User: How does this nanobody sit on its target, a NIPSNAP domain-containing protein from Pseudomonadota?

Target: MYAKPLVDCRVYTITPRKMAEFIEVFNTLAMPILKETLGSPLGFYTTWVGKQNQFVHLWGYDSLDDYEKRSAARDAHPDFARYLAASAHLIVEQETSLVRHIPVLNDWV

Starting design: QLQLVESGGGLVQPGGSLRLSCEASGFISGTRFTGWYRQAPGKQRELVAFIAGNGIINYADSVKGRFTISRDNAKNTVYLQMNSLRPEDTAIYYCATLATRRGGTFTQRTYWGKGTPVTVSS

The predicted pose of the binder on its target:
């Protein structure tokens, strides 16, 4: 997995006991759209130990301009609202953090 | 802060009609969609219809042709016209919208109304 200069770190708090249902909805309704608009993700994770019911997904970008353009394409996709509506009862809260790469620390890889 | 209030529920005979209203009050920013959901006793909440910010509308198969969702932006209100009501439409109806959480510009939350009960029985 290659480092990107900008990463959107998204953390969703999923309704308790709904993680499996959420993953099915996300994979079926969101992933085709995200693949078309955002491209390849950096990874998907859920908490094993710690704050429960967290769905973590990471997306890499080359610049703020790239982030804005691809995010706008996702949001404008005609079917994206269908995913949002189908997942509304499964997601309690969505938090996003746009973070910058730290090259000197990542050179250790 | 954003508040959603549903109204228009009640008791109706099979074949009858009801019009539900979802009125939004407070600051409305970043709304991506508004949807109607229902929950019958002992069942999971299910999507009934939604209207997106870009105007795209969708219905659950069980209500297509009988229910119509619409929006009045001047009144910040979304309606669900329910025609040809059946006993299986009996549920508490909730509206929901995705909007920015108060005080958190990078945090979004689904806001729910308190619900309006609909009973279809003879």
């Amino acid at each position: 997995m290659y480092a990107k200069p900008l990463v959107d770190c998204r953390v969703y708090t999923i309704t308790p006991r709904k993680m499996a249902e959420f993953i099915e909805v996300f994979n079926t309704l969101a992933m085709p759209i995200l693949k078309e608009t955002l491209g390849s993700p950096l990874g998907f994770y859920t908490t094993w130990v710690g704050k429960q019911n967290q769905f973590v997904h990471l997306w890499g970008y080359d610049s703020l301009d790239d982030y804005e353009k691809r995010s706008a394409a996702r949001d404008a996709h005609p079917d994206f609202a269908r995913y949002l509506a189908a997942s509304a009862h499964l997601i309690v809260e969505q938090e996003t953090s746009l973070v910058r790469h730290i090259p000197v620390l990542n050179d250790w890889v | 802060q954003l508040q959603l209030v549903e109204s228009g529920g009640g008791l109706v005979q099979p074949g009858g009609s009801l019009r539900l209203s979802c009125e939004a009050s407070g600051f409305i920013s970043g709304t991506r969609f508004t949807g109607w959901y229902r929950q019958a006793p002992g069942k999971q909440r299910e999507l009934v219809a939604f209207i997106a910010g870009n105007g795209i509308i969708n219905y659950a198969d069980s209500v297509k042709g009988r229910f119509t969702i619409s929006r009045d932006n001047a009144k910040n209100t979304v309606y669900l016209q329910m025609n040809s009501l059946r006993p299986e439409d009996t549920a508490i109806y909730y509206c929901a919208t995705l909007a920015t959480r108060r005080g958190g510009t990078f945090t979004q939350r689904t806001y729910w109304g308190k619900g309006t009960p609909v009973t279809v029985s003879s």

Expert: Every structure and effect described here comes from prediction, not measurement. Numbering is sequential along each chain, without an antibody scheme.

The binder's Phe33, Leu47, Phe50 and Leu98 cover a helical target patch comprising Ala81, Arg82, Leu84, Ala85 and Ala88. CDR3 makes backbone hydrogen bonds to a target strand at Gln94 and Thr96.

User: Binder Asn58 hydrogen-bonds to target Arg82, and binder Arg101 forms a salt bridge with target Glu93. How does N58R/R101Q alter the interaction?

Expert: The predicted interaction is diminished, with no reliable pose. Repulsion from Arg82 or loss of the salt bridge could be responsible. The starting design remains the incumbent, the best so far.

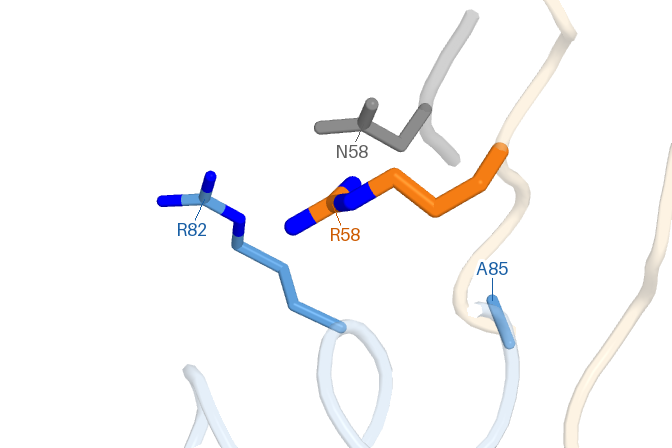
N58R near target Arg82 and Ala85, with the old side chain gray, the new one orange and target residues blue. Throughout, dashed lines are the polar contacts of just the one model drawn; the text goes by what most predictions agree on, which may be fewer bonds.

User: Binder Phe106 and Gln108 pair with the backbone of target Thr96 and Gln94. How should F106L/Q108T rank?

Expert: Level with the incumbent in predicted binding, so it is not kept. Both backbone bonds survive, which may explain the tolerance. CDR3 gains contacts with target Val92 and Glu93, while binder Asn58 loses its hydrogen bond.

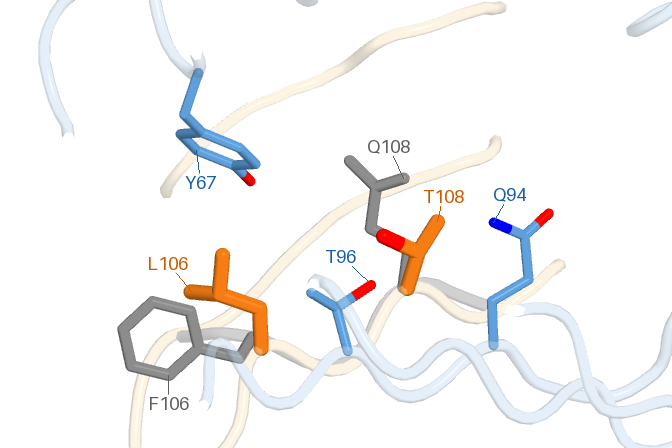
F106L/Q108T with target Tyr67, Gln94 and Thr96.

User: Binder Phe33 rests on target Leu84, Ala85 and Ala88, and binder Asn58 bonds to Arg82. Would F33V/N58D make the binder better?

Expert: Probably, yes: it is predicted to improve and becomes the incumbent. Val33 still touches Leu84 and Ala85, Asp58 forms a salt bridge with Arg82, and binder Thr110 gains a hydrogen bond to Ala88's backbone. Charge pairing is a plausible reason, though neither change is tested alone.

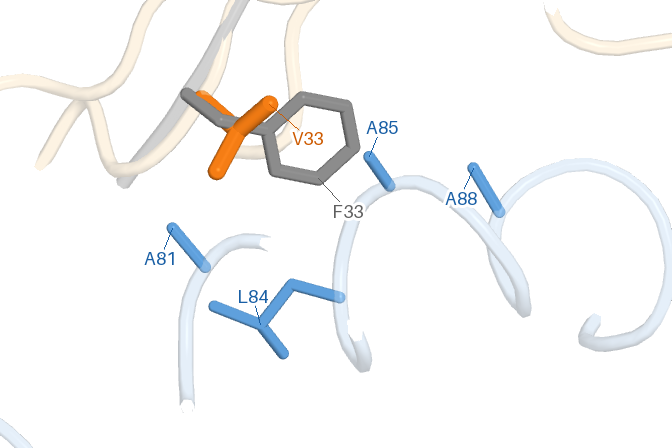
F33V with target Ala81, Leu84, Ala85 and Ala88.

User: Binder Thr100 has no steady partner, while Phe106 leans on target Thr96. What does T100R/F106I do to the interaction?

Expert: It leaves the modelled interaction about the same, and the incumbent stays. Ile106 makes a backbone bond with Thr96. Arg100 approaches the target's similarly charged Arg74, which is unlikely to help.

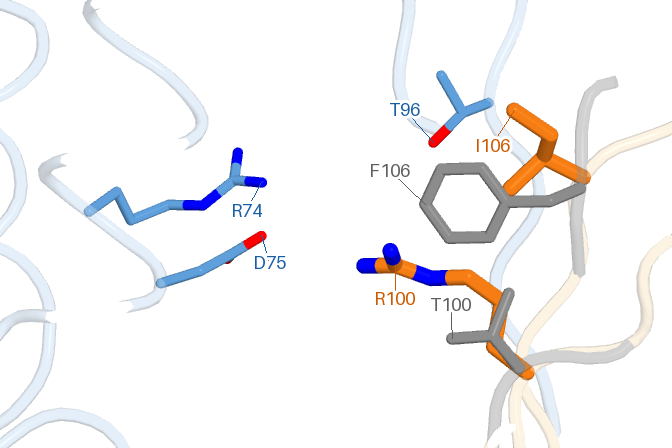
T100R/F106I with target Arg74, Asp75 and Thr96.

User: Binder Phe50 covers target Ala81, Arg82 and Ala85, and binder Asp58 pairs with Arg82. Where does F50L/D58I rank?

Expert: Far below the incumbent in predicted binding, with no dependable pose. Losing both an aromatic face and a complementary charge probably undermines the hold around Arg82.

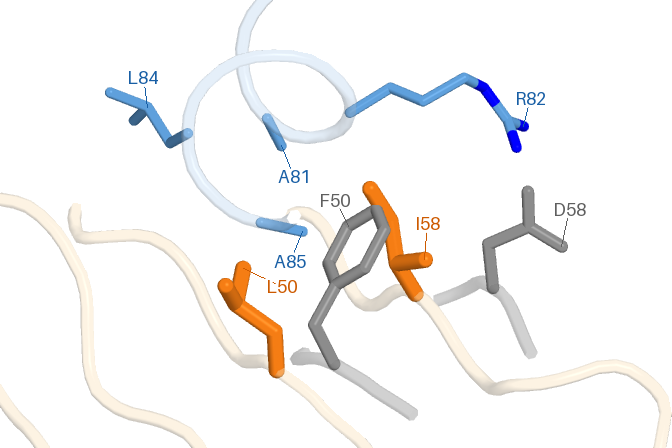
F50L/D58I with target Ala81, Arg82, Leu84 and Ala85.

User: Binder Val33 touches target Leu84 and Ala85, and binder Thr110 bonds to target Ala88. Would V33S/T110I help?

Expert: Probably not; it looks far worse, and its predicted placement is uncertain. Serine may be too small and polar for that hydrophobic patch, and isoleucine lacks threonine's hydrogen-bonding hydroxyl.

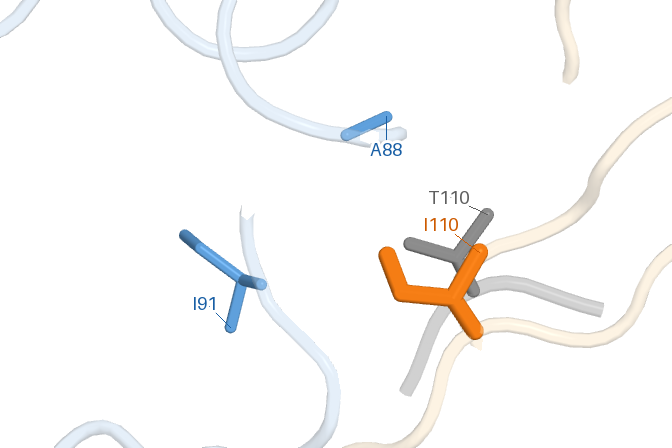
T110I with target Ala88 and Ile91.

User: Binder Ala52 only grazes target Ala81, part of the patch under Phe50. How does F50Q/A52L affect the interaction?

Expert: The predicted interaction is greatly diminished, and no trustworthy pose emerges. Glutamine may cover the target's alanines poorly, while leucine could crowd them.

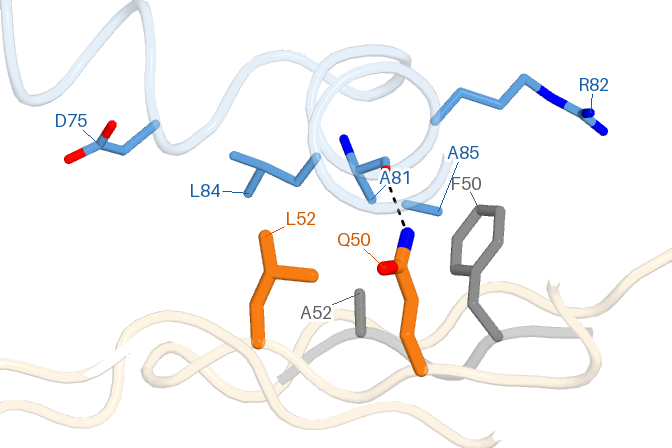
F50Q/A52L with target Asp75, Ala81, Arg82, Leu84 and Ala85.

User: F50I/F106H replaces the binder's rings on that same patch and on target Thr96. How does it rank?

Expert: Far below the incumbent, by prediction, with contacts too uncertain to read. Hydrophobicity alone may be insufficient at position 50, although His106 could also contribute.

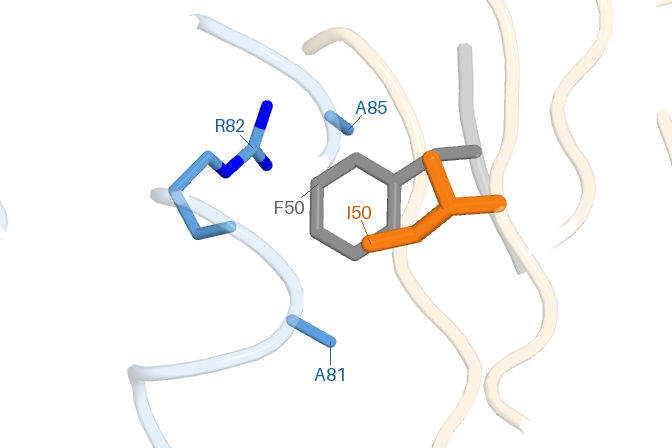
F50I with target Ala81, Arg82 and Ala85.

User: Binder Ile56 rests on target Pro78, near Phe50's helical patch. Would F50D/I56M be an improvement?

Expert: Probably not; the prediction is far worse and gives no settled pose. Burying aspartate against alanines is likely costly, even with Arg82 nearby. Methionine's share is unknown.

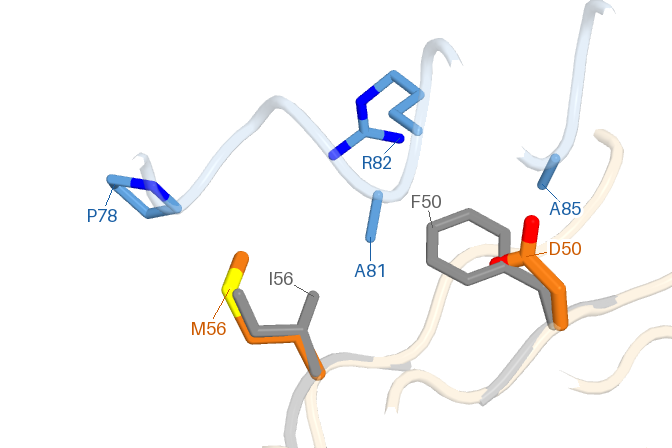
F50D/I56M laid onto the earlier design's pose, with target Pro78, Ala81, Arg82 and Ala85.

User: Binder Gln108 lies against target Gln94 and pairs with its backbone, while Phe50 covers the helix. State how F50Q/Q108Y alters the interaction.

Expert: The computed interaction is much weaker, without a reliable arrangement. Glutamine at 50 now fares badly alongside two different changes, which casts suspicion on the loss of the ring without clearing Tyr108.

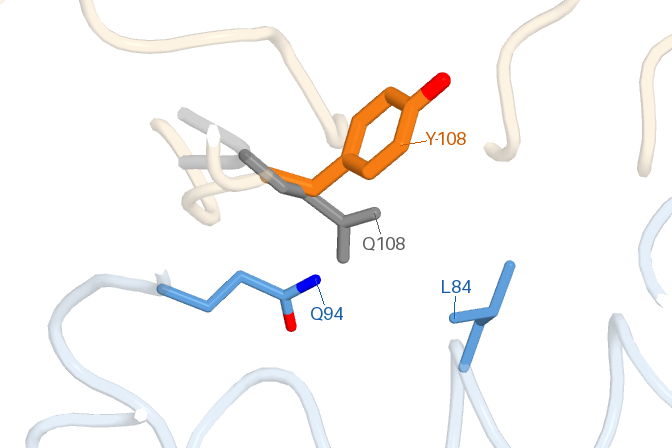
Q108Y laid onto the earlier design's pose, with target Leu84 and Gln94.

User: Binder Asp58 and Arg109 form salt bridges with target Arg82 and Glu93, respectively. Where should D58F/R109K be placed?

Expert: Below the incumbent in predicted binding. Phe58 lies against Arg82, Lys109 has no steady contact despite retaining the charge, and binder Thr110 loses its bond to target Ala88. Packing apparently cannot make up for the lost polar contacts.

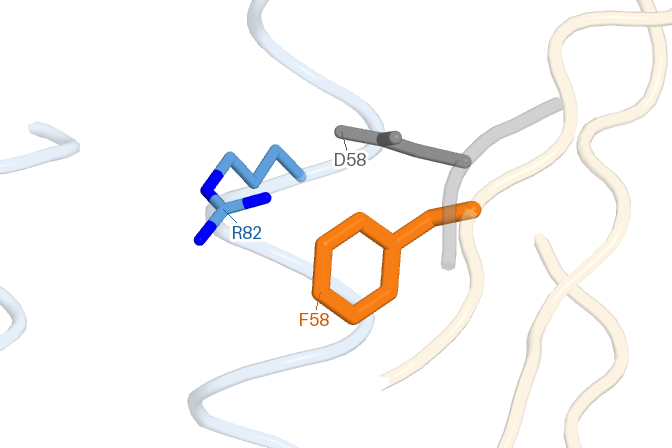
D58F with target Arg82.

User: Binder Arg32 pairs with target Asp75, touches Leu84 and sits near the positive Arg74. Would R32Y/F50D, which also replaces the ring over target Ala81 and Ala85, do better?

Expert: Probably not; it is predicted to be far worse, with no clear pose. Aspartate at 50 is again a likely cause, so this says little about position 32.

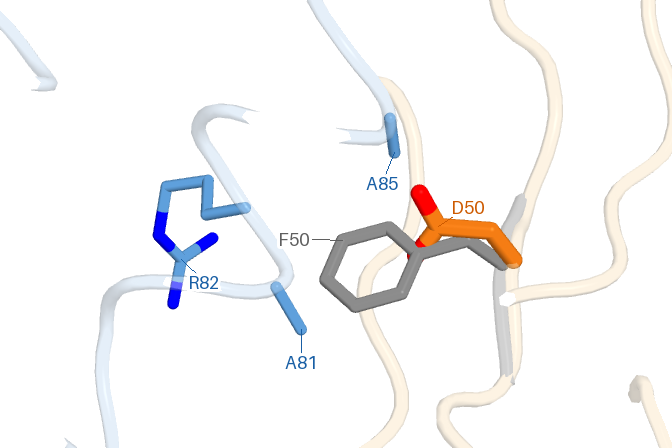
F50D laid onto the earlier design's pose, with target Ala81, Arg82 and Ala85.

User: With binder Phe50 on the helix and Thr110 bonded to target Ala88, what does F50E/T110V do?

Expert: It sharply diminishes the predicted interaction and leaves the placement unresolved. A longer acid seems no better a substitute for the ring, though valine also removes a hydroxyl.

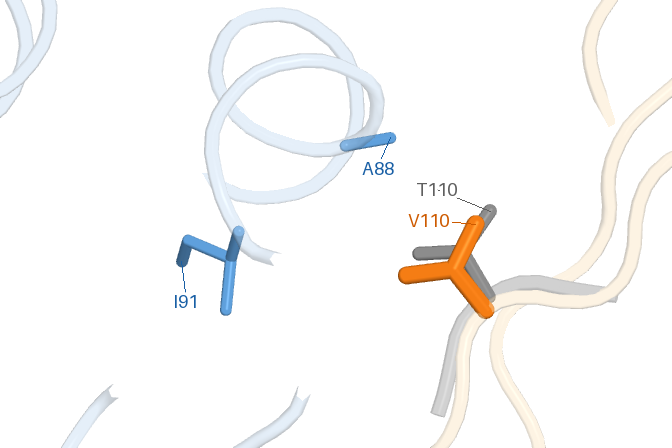
T110V laid onto the earlier design's pose, with target Ala88 and Ile91.

User: D58W/T110V changes the binder's salt-bridge partner for target Arg82 and its hydrogen-bond donor to Ala88. How does it rank?

Expert: Below the incumbent in modelled binding. Trp58 rests on Arg82, while Val110 still touches Ala88 and adds a backbone bond to target Val92. The missing salt bridge may explain the decline. Since Val110 permits a pose here, Glu50 looks the likelier cause of the previous design's steep fall.

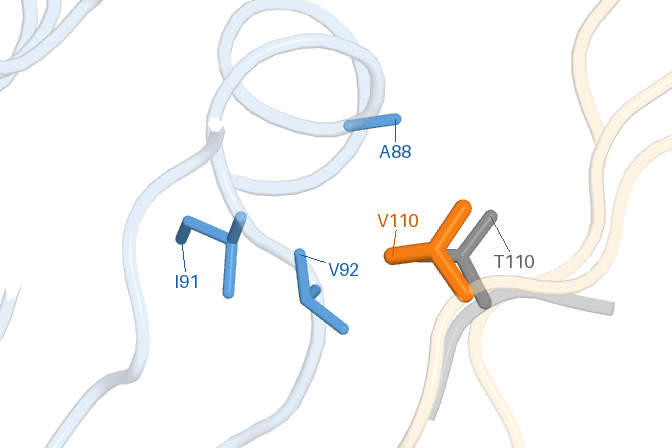
T110V with target Ala88, Ile91 and Val92.

User: Binder Leu98 and Phe106 touch target Leu84 and Thr96, respectively. Would L98V/F106I make the binder better?

Expert: Probably, yes: predicted binding improves, and both changes join the incumbent. Val98 now meets target Ala88, Ile106 meets target Glu93, and binder Arg32 is no longer close to target Arg74. Repacking and eased repulsion may help. F106I brings no gain alongside T100R, so the benefit may depend on Val98, or Arg100 may mask it.

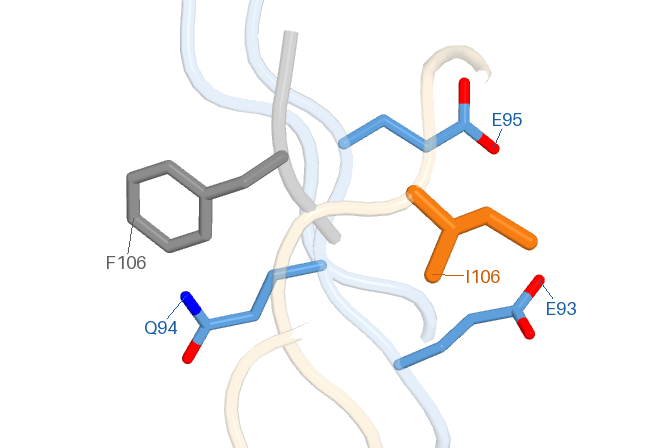
F106I with target Glu93, Gln94 and Glu95, the old binder laid onto the new pose.

User: Binder Arg32 now bridges to target Asp75 and touches Phe80 and Leu84; binder Ala99 has no steady contact. How does R32L/A99V alter the interaction?

Expert: The predicted interaction is enhanced, making this the incumbent. Leu32 rests on Leu84, Val99 has no steady partner, and the pose shifts. Binder Val33, Tyr37 and Gln44 gain contacts with target Ala81, His89 and Lys18, respectively. The salt bridge to Asp75 disappears, as do some packing and the backbone bond to target Gln94. A better overall fit may outweigh these losses, but neither change can take sole credit.

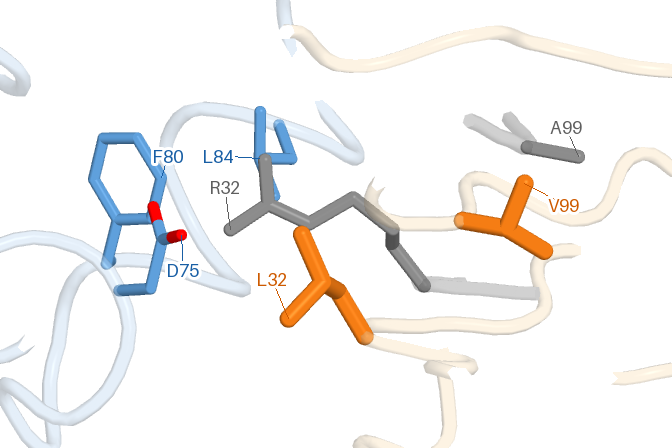
R32L/A99V with target Asp75, Phe80 and Leu84.

User: In this pose, binder Asp58 pairs with target Arg82, and binder Val98 touches target Leu84. How should D58Q/V98Y rank?

Expert: Far below the incumbent in predicted binding. Gln58 only brushes Arg82. Tyr98 still touches Leu84, but binder Thr105 and Ile106 lose hydrogen bonds to target Thr96, Arg10 and Tyr67. The lost charge probably matters, and tyrosine's bulk may displace CDR3.

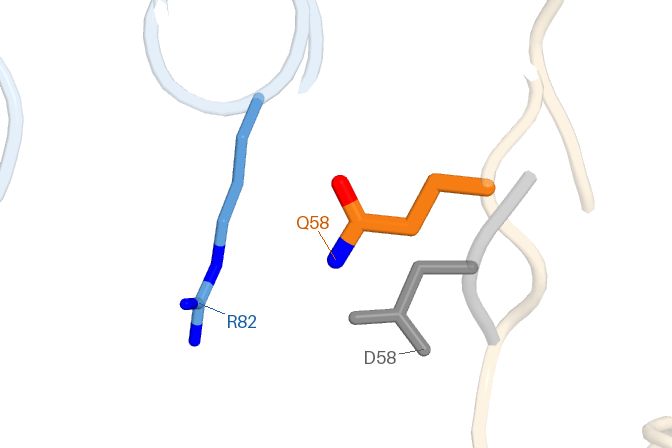
D58Q with target Arg82.

User: Which design is best overall?

Expert: The one carrying R32L/F33V/N58D/L98V/A99V/F106I. It is predicted to bind far better than the start, with a confidently modelled interface.

Final design: QLQLVESGGGLVQPGGSLRLSCEASGFISGTLVTGWYRQAPGKQRELVAFIAGNGIIDYADSVKGRFTISRDNAKNTVYLQMNSLRPEDTAIYYCATVVTRRGGTITQRTYWGKGTPVTVSS

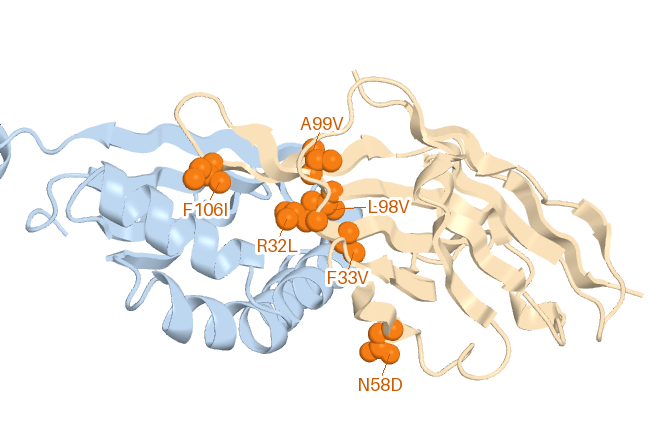
The final complex, with the target pale blue, the binder pale orange and side chains that differ from the start as orange spheres.

User: What does this target want from a binder?

Expert: The predictions favor hydrophobic cover for the target's Ala81, Leu84 and Ala85, beside a negative charge for its Arg82. Binder Phe50 and Asp58 have the most consistent support, although changes always come in pairs, so individual roles are inferred.

They also favor modest aliphatic side chains at binder positions 32, 33 and 98, around target Leu84. The framework's Tyr37 and Trp112 meet target His89, while CDR3 residues 105 to 108 supply packing and hydrogen bonds around target Arg10, Tyr67 and Thr96. Binder position 106 appears to accept several hydrophobic residues.

The predictions argue against replacing Phe50 with aliphatic, polar or acidic residues, and against neutral or positive residues at 58. More tentatively, they disfavor a small polar residue at 33 and a bulky ring at 98.